Reshaping an antibody against a Pseudomonas DUF2513 protein

The target, a DUF2513 domain-containing protein from Pseudomonas: MERSPDLLASILHYCVTGTSDWTLNMSVSELYNNLSVDKQQEWPEYLVAGHVWLLADAGFIEVESNGSVIVRVTWNGYEYLDGVKKRKALLNNPFLAHG

The starting antibody Fv: VH: QVQLQESGPGLVKPSETLSLTCTVSGGSINDIDYYWGWIRQPPGKGLEWIGSIDYEGNTNYNPSLKSRVTISVDTSKNQFSLKMNSMTAADTAVYYCARMSDYYDSSRGDYSVPYFDYWGQGTLVTVSS VL: QSALTQPPSVSGAPGQRVAISCTGSSANIGASNDVHWYQQLPRTAPKLLIYGTSRRASGVPDRFSGSQSGTSASLVITGLQPEDEADYFCQSLDYSLEAMVFGTGTKVTVL

The site was largely helical, combining charged residues (Asp6, Asp38, Lys39, Lys85, Arg87, Lys88) with a less polar stretch from Leu91 to Phe95. The heavy-chain loops covered most of it, while CDR-L3 met Pro94 and Phe95. Antibody residues carry H: or L: for the heavy or light chain, and target residues have no prefix. Numbering is sequential along each chain, not a standard antibody scheme.

All structures and binding changes here came from a model's predictions of each variant's interface, not from measurements.

1. The first variant put phenylalanine in place of H:Tyr34, tryptophan in place of H:Tyr35 and arginine in place of H:Asp110. The tyrosines had hydrogen-bonded to Asp38 and the Lys88 backbone, respectively, and the aspartate had paired with Arg87. Predicted affinity stood far below that of the starting design. No reliable pose emerged, though arginine facing Arg87 could have turned attraction into repulsion.

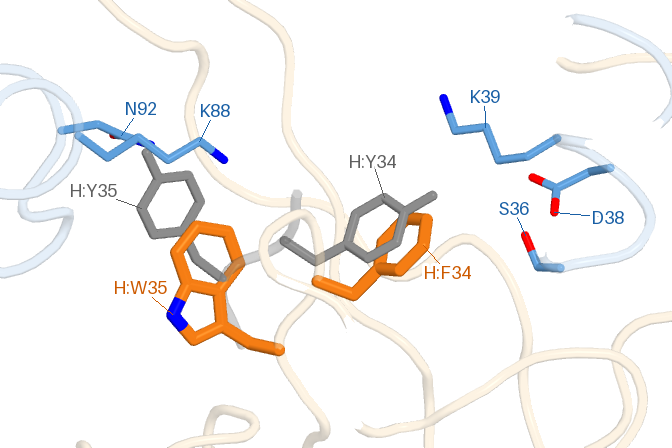
Phenylalanine at H:34 and tryptophan at H:35 with Asp38, Lys39, Lys88 and Asn92, old side chains in gray, new ones in orange and target residues in blue. Only one of the repeated predictions is pictured each time, with dashes for its possible hydrogen bonds; the text goes by what most predictions agree on, which may be fewer bonds.

2. Alanine went in place of H:Arg99, methionine in place of H:Asp102 and arginine in place of H:Tyr118. The first two had formed salt bridges with Asp38 and Lys88, respectively, while the tyrosine grazed Asp38. Modelled binding deteriorated. Methionine packed against Lys88, Leu91 and Asn92, but alanine made no lasting contact and the new arginine only brushed Asp38. The extra packing probably could not repay the lost charge pairs.

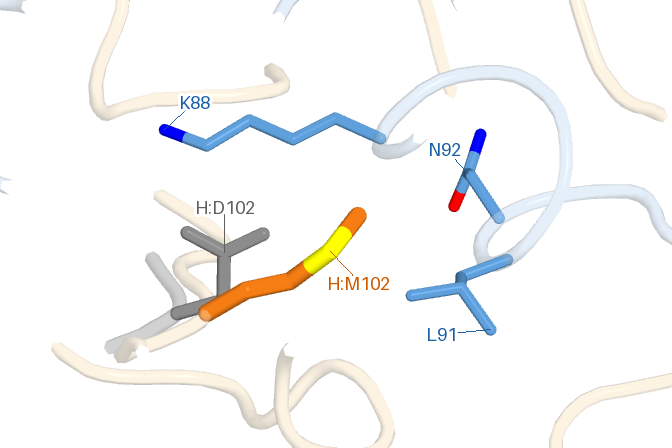
Methionine in place of H:Asp102, with Lys88, Leu91 and Asn92.

3. This variant had asparagine in place of H:Asp33, tyrosine in place of H:Asp110 and proline in place of H:Tyr111. H:Asp33 had bonded to Ser10 and Lys39, H:Asp110 had paired with Arg87, and H:Tyr111 had lain against Arg87, Lys88 and Leu91. In silico, it looked like a downgrade. The pose shifted, with asparagine bonding to Ser10 and Lys88, tyrosine meeting His98, and proline touching Leu91 and Ala97. Letting go of Arg87 was a plausible cost.

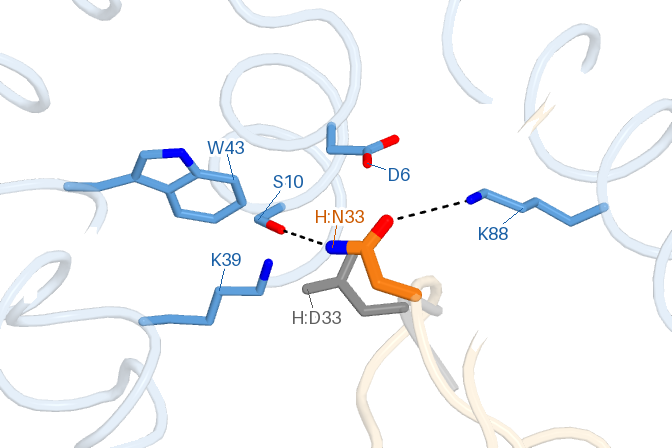
Asparagine in place of H:Asp33, with Asp6, Ser10, Lys39 and Lys88.

4. Next came glycine in place of H:Asp110 and proline in place of H:Tyr111, both Arg87 partners, plus alanine in place of H:Asp117, which had no stable target contact. Given these swaps, the model expected greatly diminished binding. It found no dependable pose. Adjacent glycine and proline may have reshaped CDR-H3 as well as removing useful side chains.

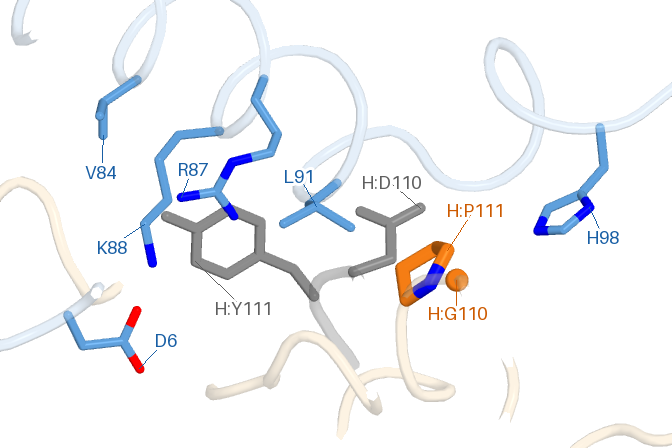
Glycine at H:110 and proline at H:111, with Arg87, Lys88 and Leu91.

5. Asparagine in place of H:Asp33, the partner of Ser10 and Lys39, was combined with glutamate in place of H:Asp110 and proline in place of H:Tyr111, both beside Arg87. Computed affinity fell far below that of the starting design, and the pose was uncertain. Keeping a negative charge at H:110 was not enough in this combination.

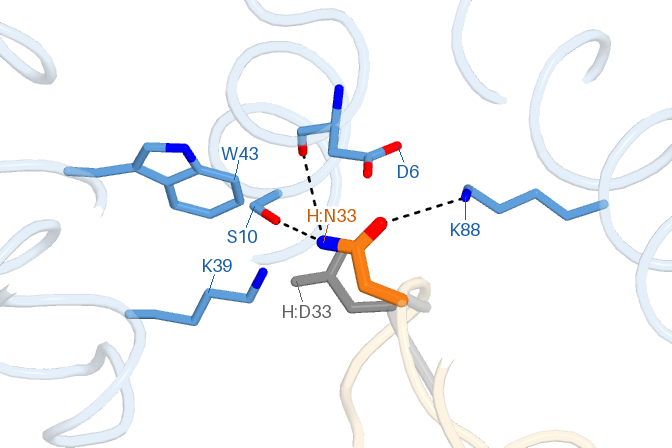
Asparagine in place of H:Asp33, with Ser10, Lys39 and Trp43.

6. Asparagine in place of H:Asp33, which bonded to Ser10 and Lys39, now came with phenylalanine in place of L:Tyr95 and aspartate in place of L:Glu98. Those light-chain residues had rested on Pro94 and Phe95, respectively. Predicted binding improved, and this variant became the current lead. Asparagine kept the Ser10 hydrogen bond and still touched Lys39, without the salt bridge. L:Phe95 met His98, L:Asp98 met Pro94, and H:Tyr34 gained a bond to Ser36. No swap could be credited alone, but the result suggested that variants 3 and 5 had suffered from their CDR-H3 changes.

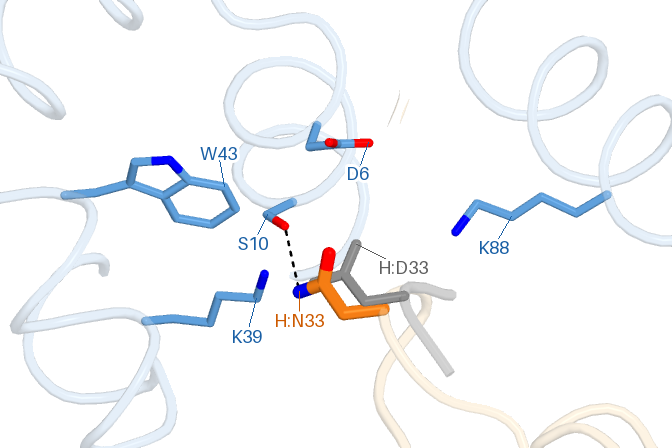
Asparagine in place of H:Asp33, with Ser10, Lys39 and Lys88.

7. The swaps were aspartate in place of H:Glu56, aspartate in place of H:Tyr111 and glutamate in place of L:Asp98. The old residues had paired with Lys85, covered Arg87, Lys88 and Leu91, and touched Pro94, respectively. Checked in silico, this looked like a large downgrade. In a shifted pose, H:Asp56 lost Lys85, H:Asp111 paired with Arg87 and still touched Leu91, and L:Glu98 returned to Phe95. A salt bridge was perhaps a poor substitute for the broad tyrosine ring.

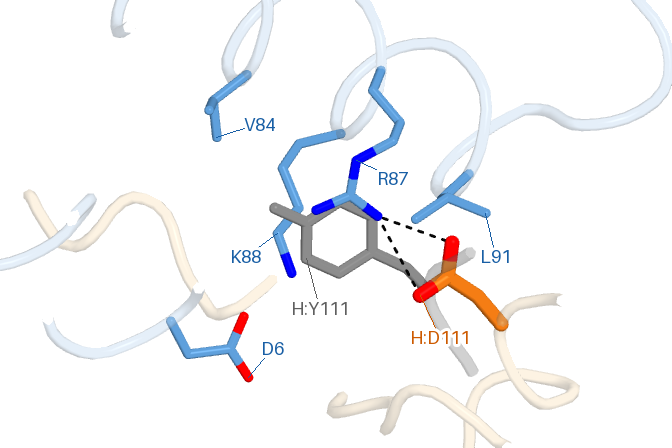
Aspartate in place of H:Tyr111, with Arg87, Lys88 and Leu91.

8. Leucine went in place of H:Asp102, phenylalanine in place of H:Asp110 and glutamate in place of L:Leu93. The aspartates had paired with Lys88 and Arg87, while the leucine skimmed Leu91 and Pro94. The model expected much weaker binding than for the current lead. L:Glu93 reached Asn92, but both new hydrophobic residues made only glancing contact, apparently giving little in return for the salt bridges.

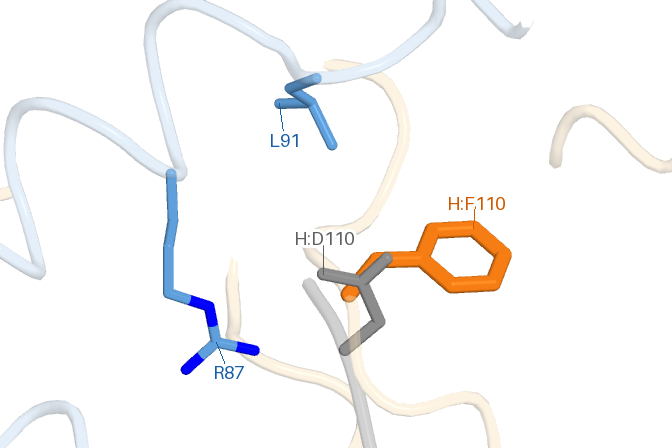
Phenylalanine in place of H:Asp110, with Arg87 and Leu91.

9. This variant carried phenylalanine in place of both H:Tyr34 and H:Tyr55, and glycine in place of H:Tyr104. H:Tyr34 had hydrogen-bonded to Ser36, and H:Tyr55 to His13 and Lys85, while H:Tyr104 lay on Pro5 with its backbone bonded to Asp6. Predicted affinity stood far below that of the current lead. Without a trustworthy pose, the missing hydroxyls and the missing ring over Pro5 all remained suspects.

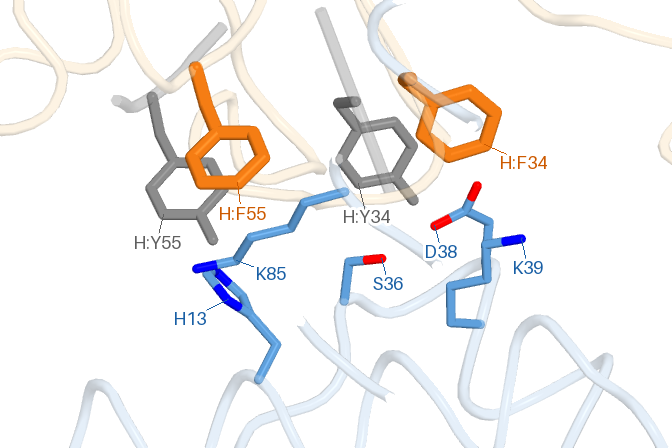
Phenylalanines at H:34 and H:55, with His13, Ser36, Lys39 and Lys85.

10. Glycine in place of H:Asn30 came with methionine in place of H:Asn33 and leucine in place of H:Tyr111. H:Asn30 had bonded to His13 through its backbone, H:Asn33 had met Ser10 and Lys39, and H:Tyr111 had covered Arg87, Lys88 and Leu91. Modelled binding deteriorated sharply, with no convincing pose. Methionine is poorly suited to hydrogen-bonding with Ser10, and leucine lacks tyrosine's flat face, so either could have contributed.

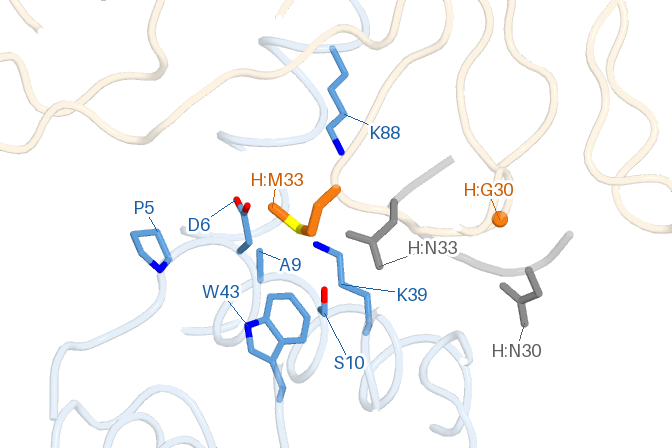
Methionine at H:33 and glycine at H:30, with Ala9, Ser10 and Lys39.

11. Aspartate went in place of H:Glu56, the partner of Lys85, with glutamate in place of H:Asp110 and aspartate in place of H:Tyr111, both Arg87 contacts. In silico, this was a steep downgrade. The pose moved, H:Asp56 hardly reached Lys85, and H:Asp111 took over the Arg87 salt bridge while H:Glu110 had no consistent partner. Side-chain length and packing seemed to matter alongside charge.

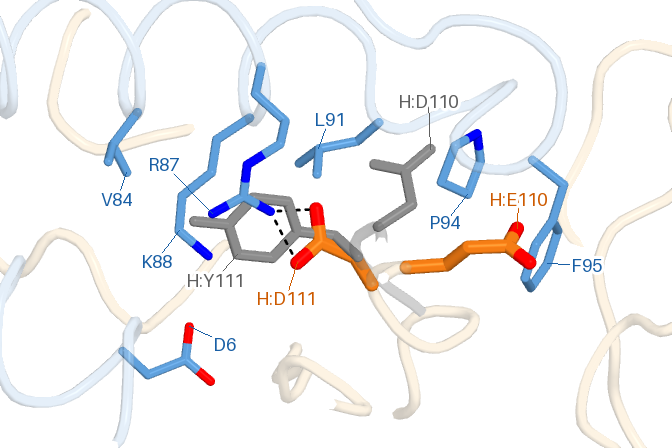
Aspartate at H:111 and glutamate at H:110, with Arg87, Lys88 and Leu91.

12. Next were aspartate in place of H:Tyr34, leucine in place of H:Pro114 and glutamate in place of L:Asp98. The tyrosine had bonded to Ser36, the proline had no regular target contact, and the aspartate had touched Pro94. The model expected greatly improved binding, and all three swaps entered the current lead. In a shifted pose, H:Asp34 paired with Lys39 despite lying near the like-charged Asp38, H:Leu114 packed against Leu91, and L:Glu98 met Phe95. The H:Gly26 backbone also bonded to that of Asp38. The new charge pair and hydrophobic contact were likely contributors, though neither was tested alone.

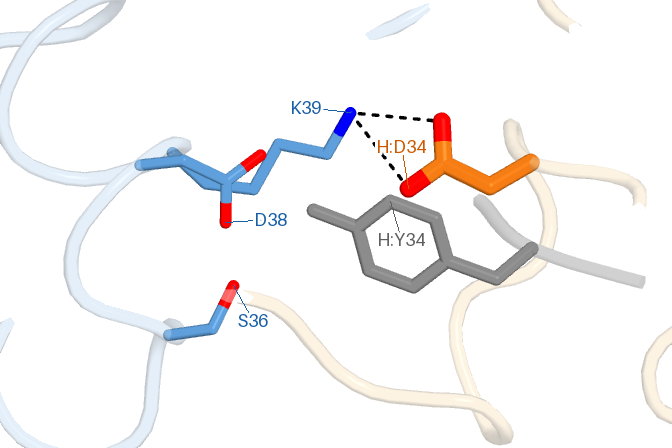
Aspartate in place of H:Tyr34, with Ser36, Asp38 and Lys39.

13. Tyrosine went in place of H:Ser106 and threonine in place of H:Ser112. The serines had only brushed Glu2 and Leu91, respectively. Predicted affinity rose above that of the current lead, and both swaps were kept. Tyrosine spread over Glu2, Arg3 and Pro5 and hydrogen-bonded to the Arg3 backbone, while threonine still only grazed Leu91. H:Tyr111 lost its Lys88 contact. The ring's reach across the target's N-terminus seemed the likelier source of the gain.

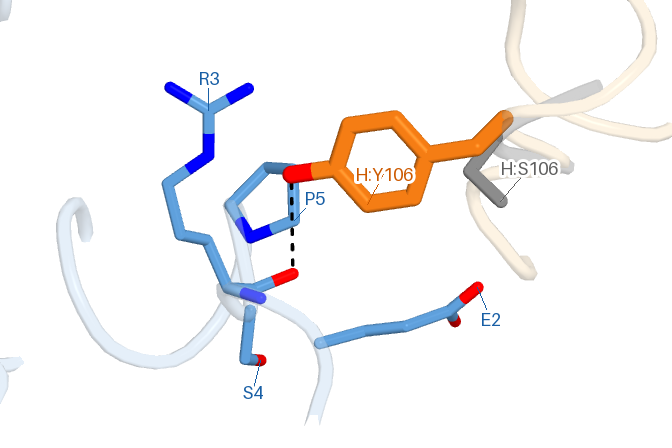
Tyrosine in place of H:Ser106, with Glu2, Arg3 and Pro5.

14. This variant put tyrosine in place of H:Asp34, which paired with Lys39, and methionine in place of H:Leu114, which packed against Leu91. Computed binding deteriorated greatly. Tyrosine rested on Lys39 without a salt bridge, methionine merely skimmed Asn92, and the H:Gly26 backbone bond disappeared. This supported the reading of variant 12, still without separating the two positions.

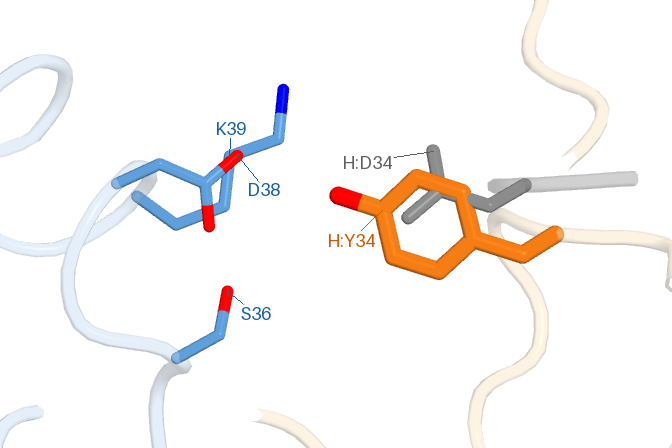
Tyrosine in place of H:Asp34, with Ser36, Asp38 and Lys39.

15. Asparagine went in place of H:Asp110, phenylalanine in place of H:Leu114 and alanine in place of L:Leu93. The old residues had engaged Arg87, Leu91 and Pro94, respectively. In silico, this looked like a large downgrade. Phenylalanine packed against Leu91 and Asn92 and alanine touched Phe95, but asparagine found no lasting partner and the H:Gly26 bond was lost. Giving up the Arg87 salt bridge may have mattered, as may the bulkier ring.

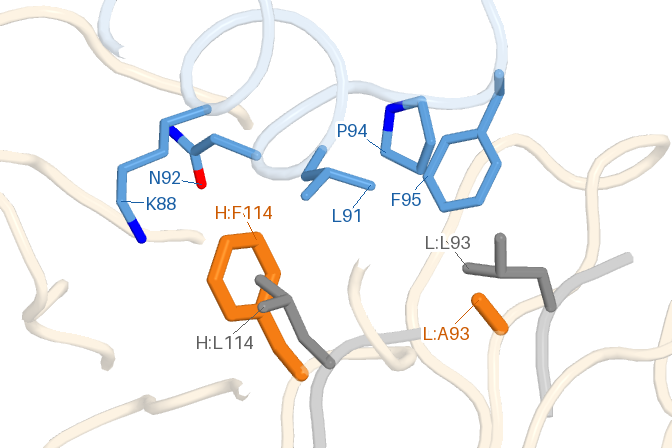
Phenylalanine at H:114 and alanine at L:93, with Leu91, Asn92, Pro94 and Phe95.

Variant 13 was the best design, with a confidently modelled interface and far stronger predicted binding than the start. It had gained H:Asn33, H:Asp34, H:Tyr106, H:Thr112, H:Leu114 and L:Phe95, while L:Glu98 was back to its original identity.

The final sequence: VH: QVQLQESGPGLVKPSETLSLTCTVSGGSINDINDYWGWIRQPPGKGLEWIGSIDYEGNTNYNPSLKSRVTISVDTSKNQFSLKMNSMTAADTAVYYCARMSDYYDYSRGDYTVLYFDYWGQGTLVTVSS VL: QSALTQPPSVSGAPGQRVAISCTGSSANIGASNDVHWYQQLPRTAPKLLIYGTSRRASGVPDRFSGSQSGTSASLVITGLQPEDEADYFCQSLDFSLEAMVFGTGTKVTVL

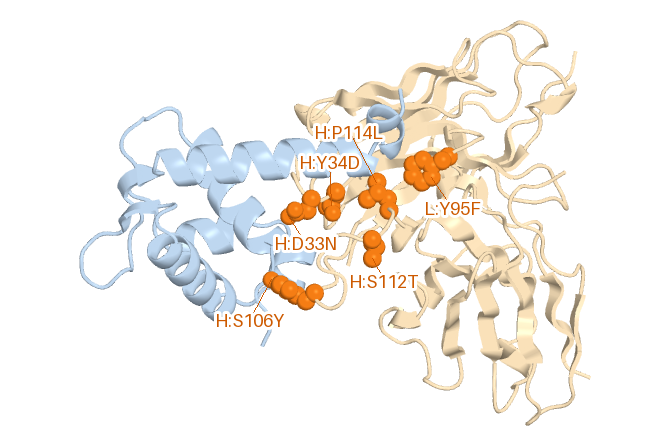
The whole final complex, with the target in pale blue, the antibody in pale orange and side chains that differ from the start as orange spheres.

For this target, the predictions favored well-placed charges: aspartates at H:34, H:102 and H:110 facing Lys39, Lys88 and Arg87, and arginine at H:99 facing Asp38. Around them, they favored tyrosine at H:111 over Arg87 and Leu91, leucine at H:114 against Leu91, and tyrosines at H:104 and H:106 over Pro5 and the N-terminus. The best design also used asparagine at H:33 to bond with Ser10, H:Tyr35, H:Ser52 and H:Asn60 around Asn92, and hydrophobic side chains at L:93 and L:95 along Pro94, Phe95 and His98.

The predictions argued against trading the CDR-H3 salt bridges for hydrophobic residues, or assuming aspartate and glutamate were interchangeable. Every variant that altered H:Asp110 or H:Tyr111 was predicted to bind worse, although always with other swaps present. The more promising approach was to leave that pair alone and add contacts from loop positions that had scarcely reached the target.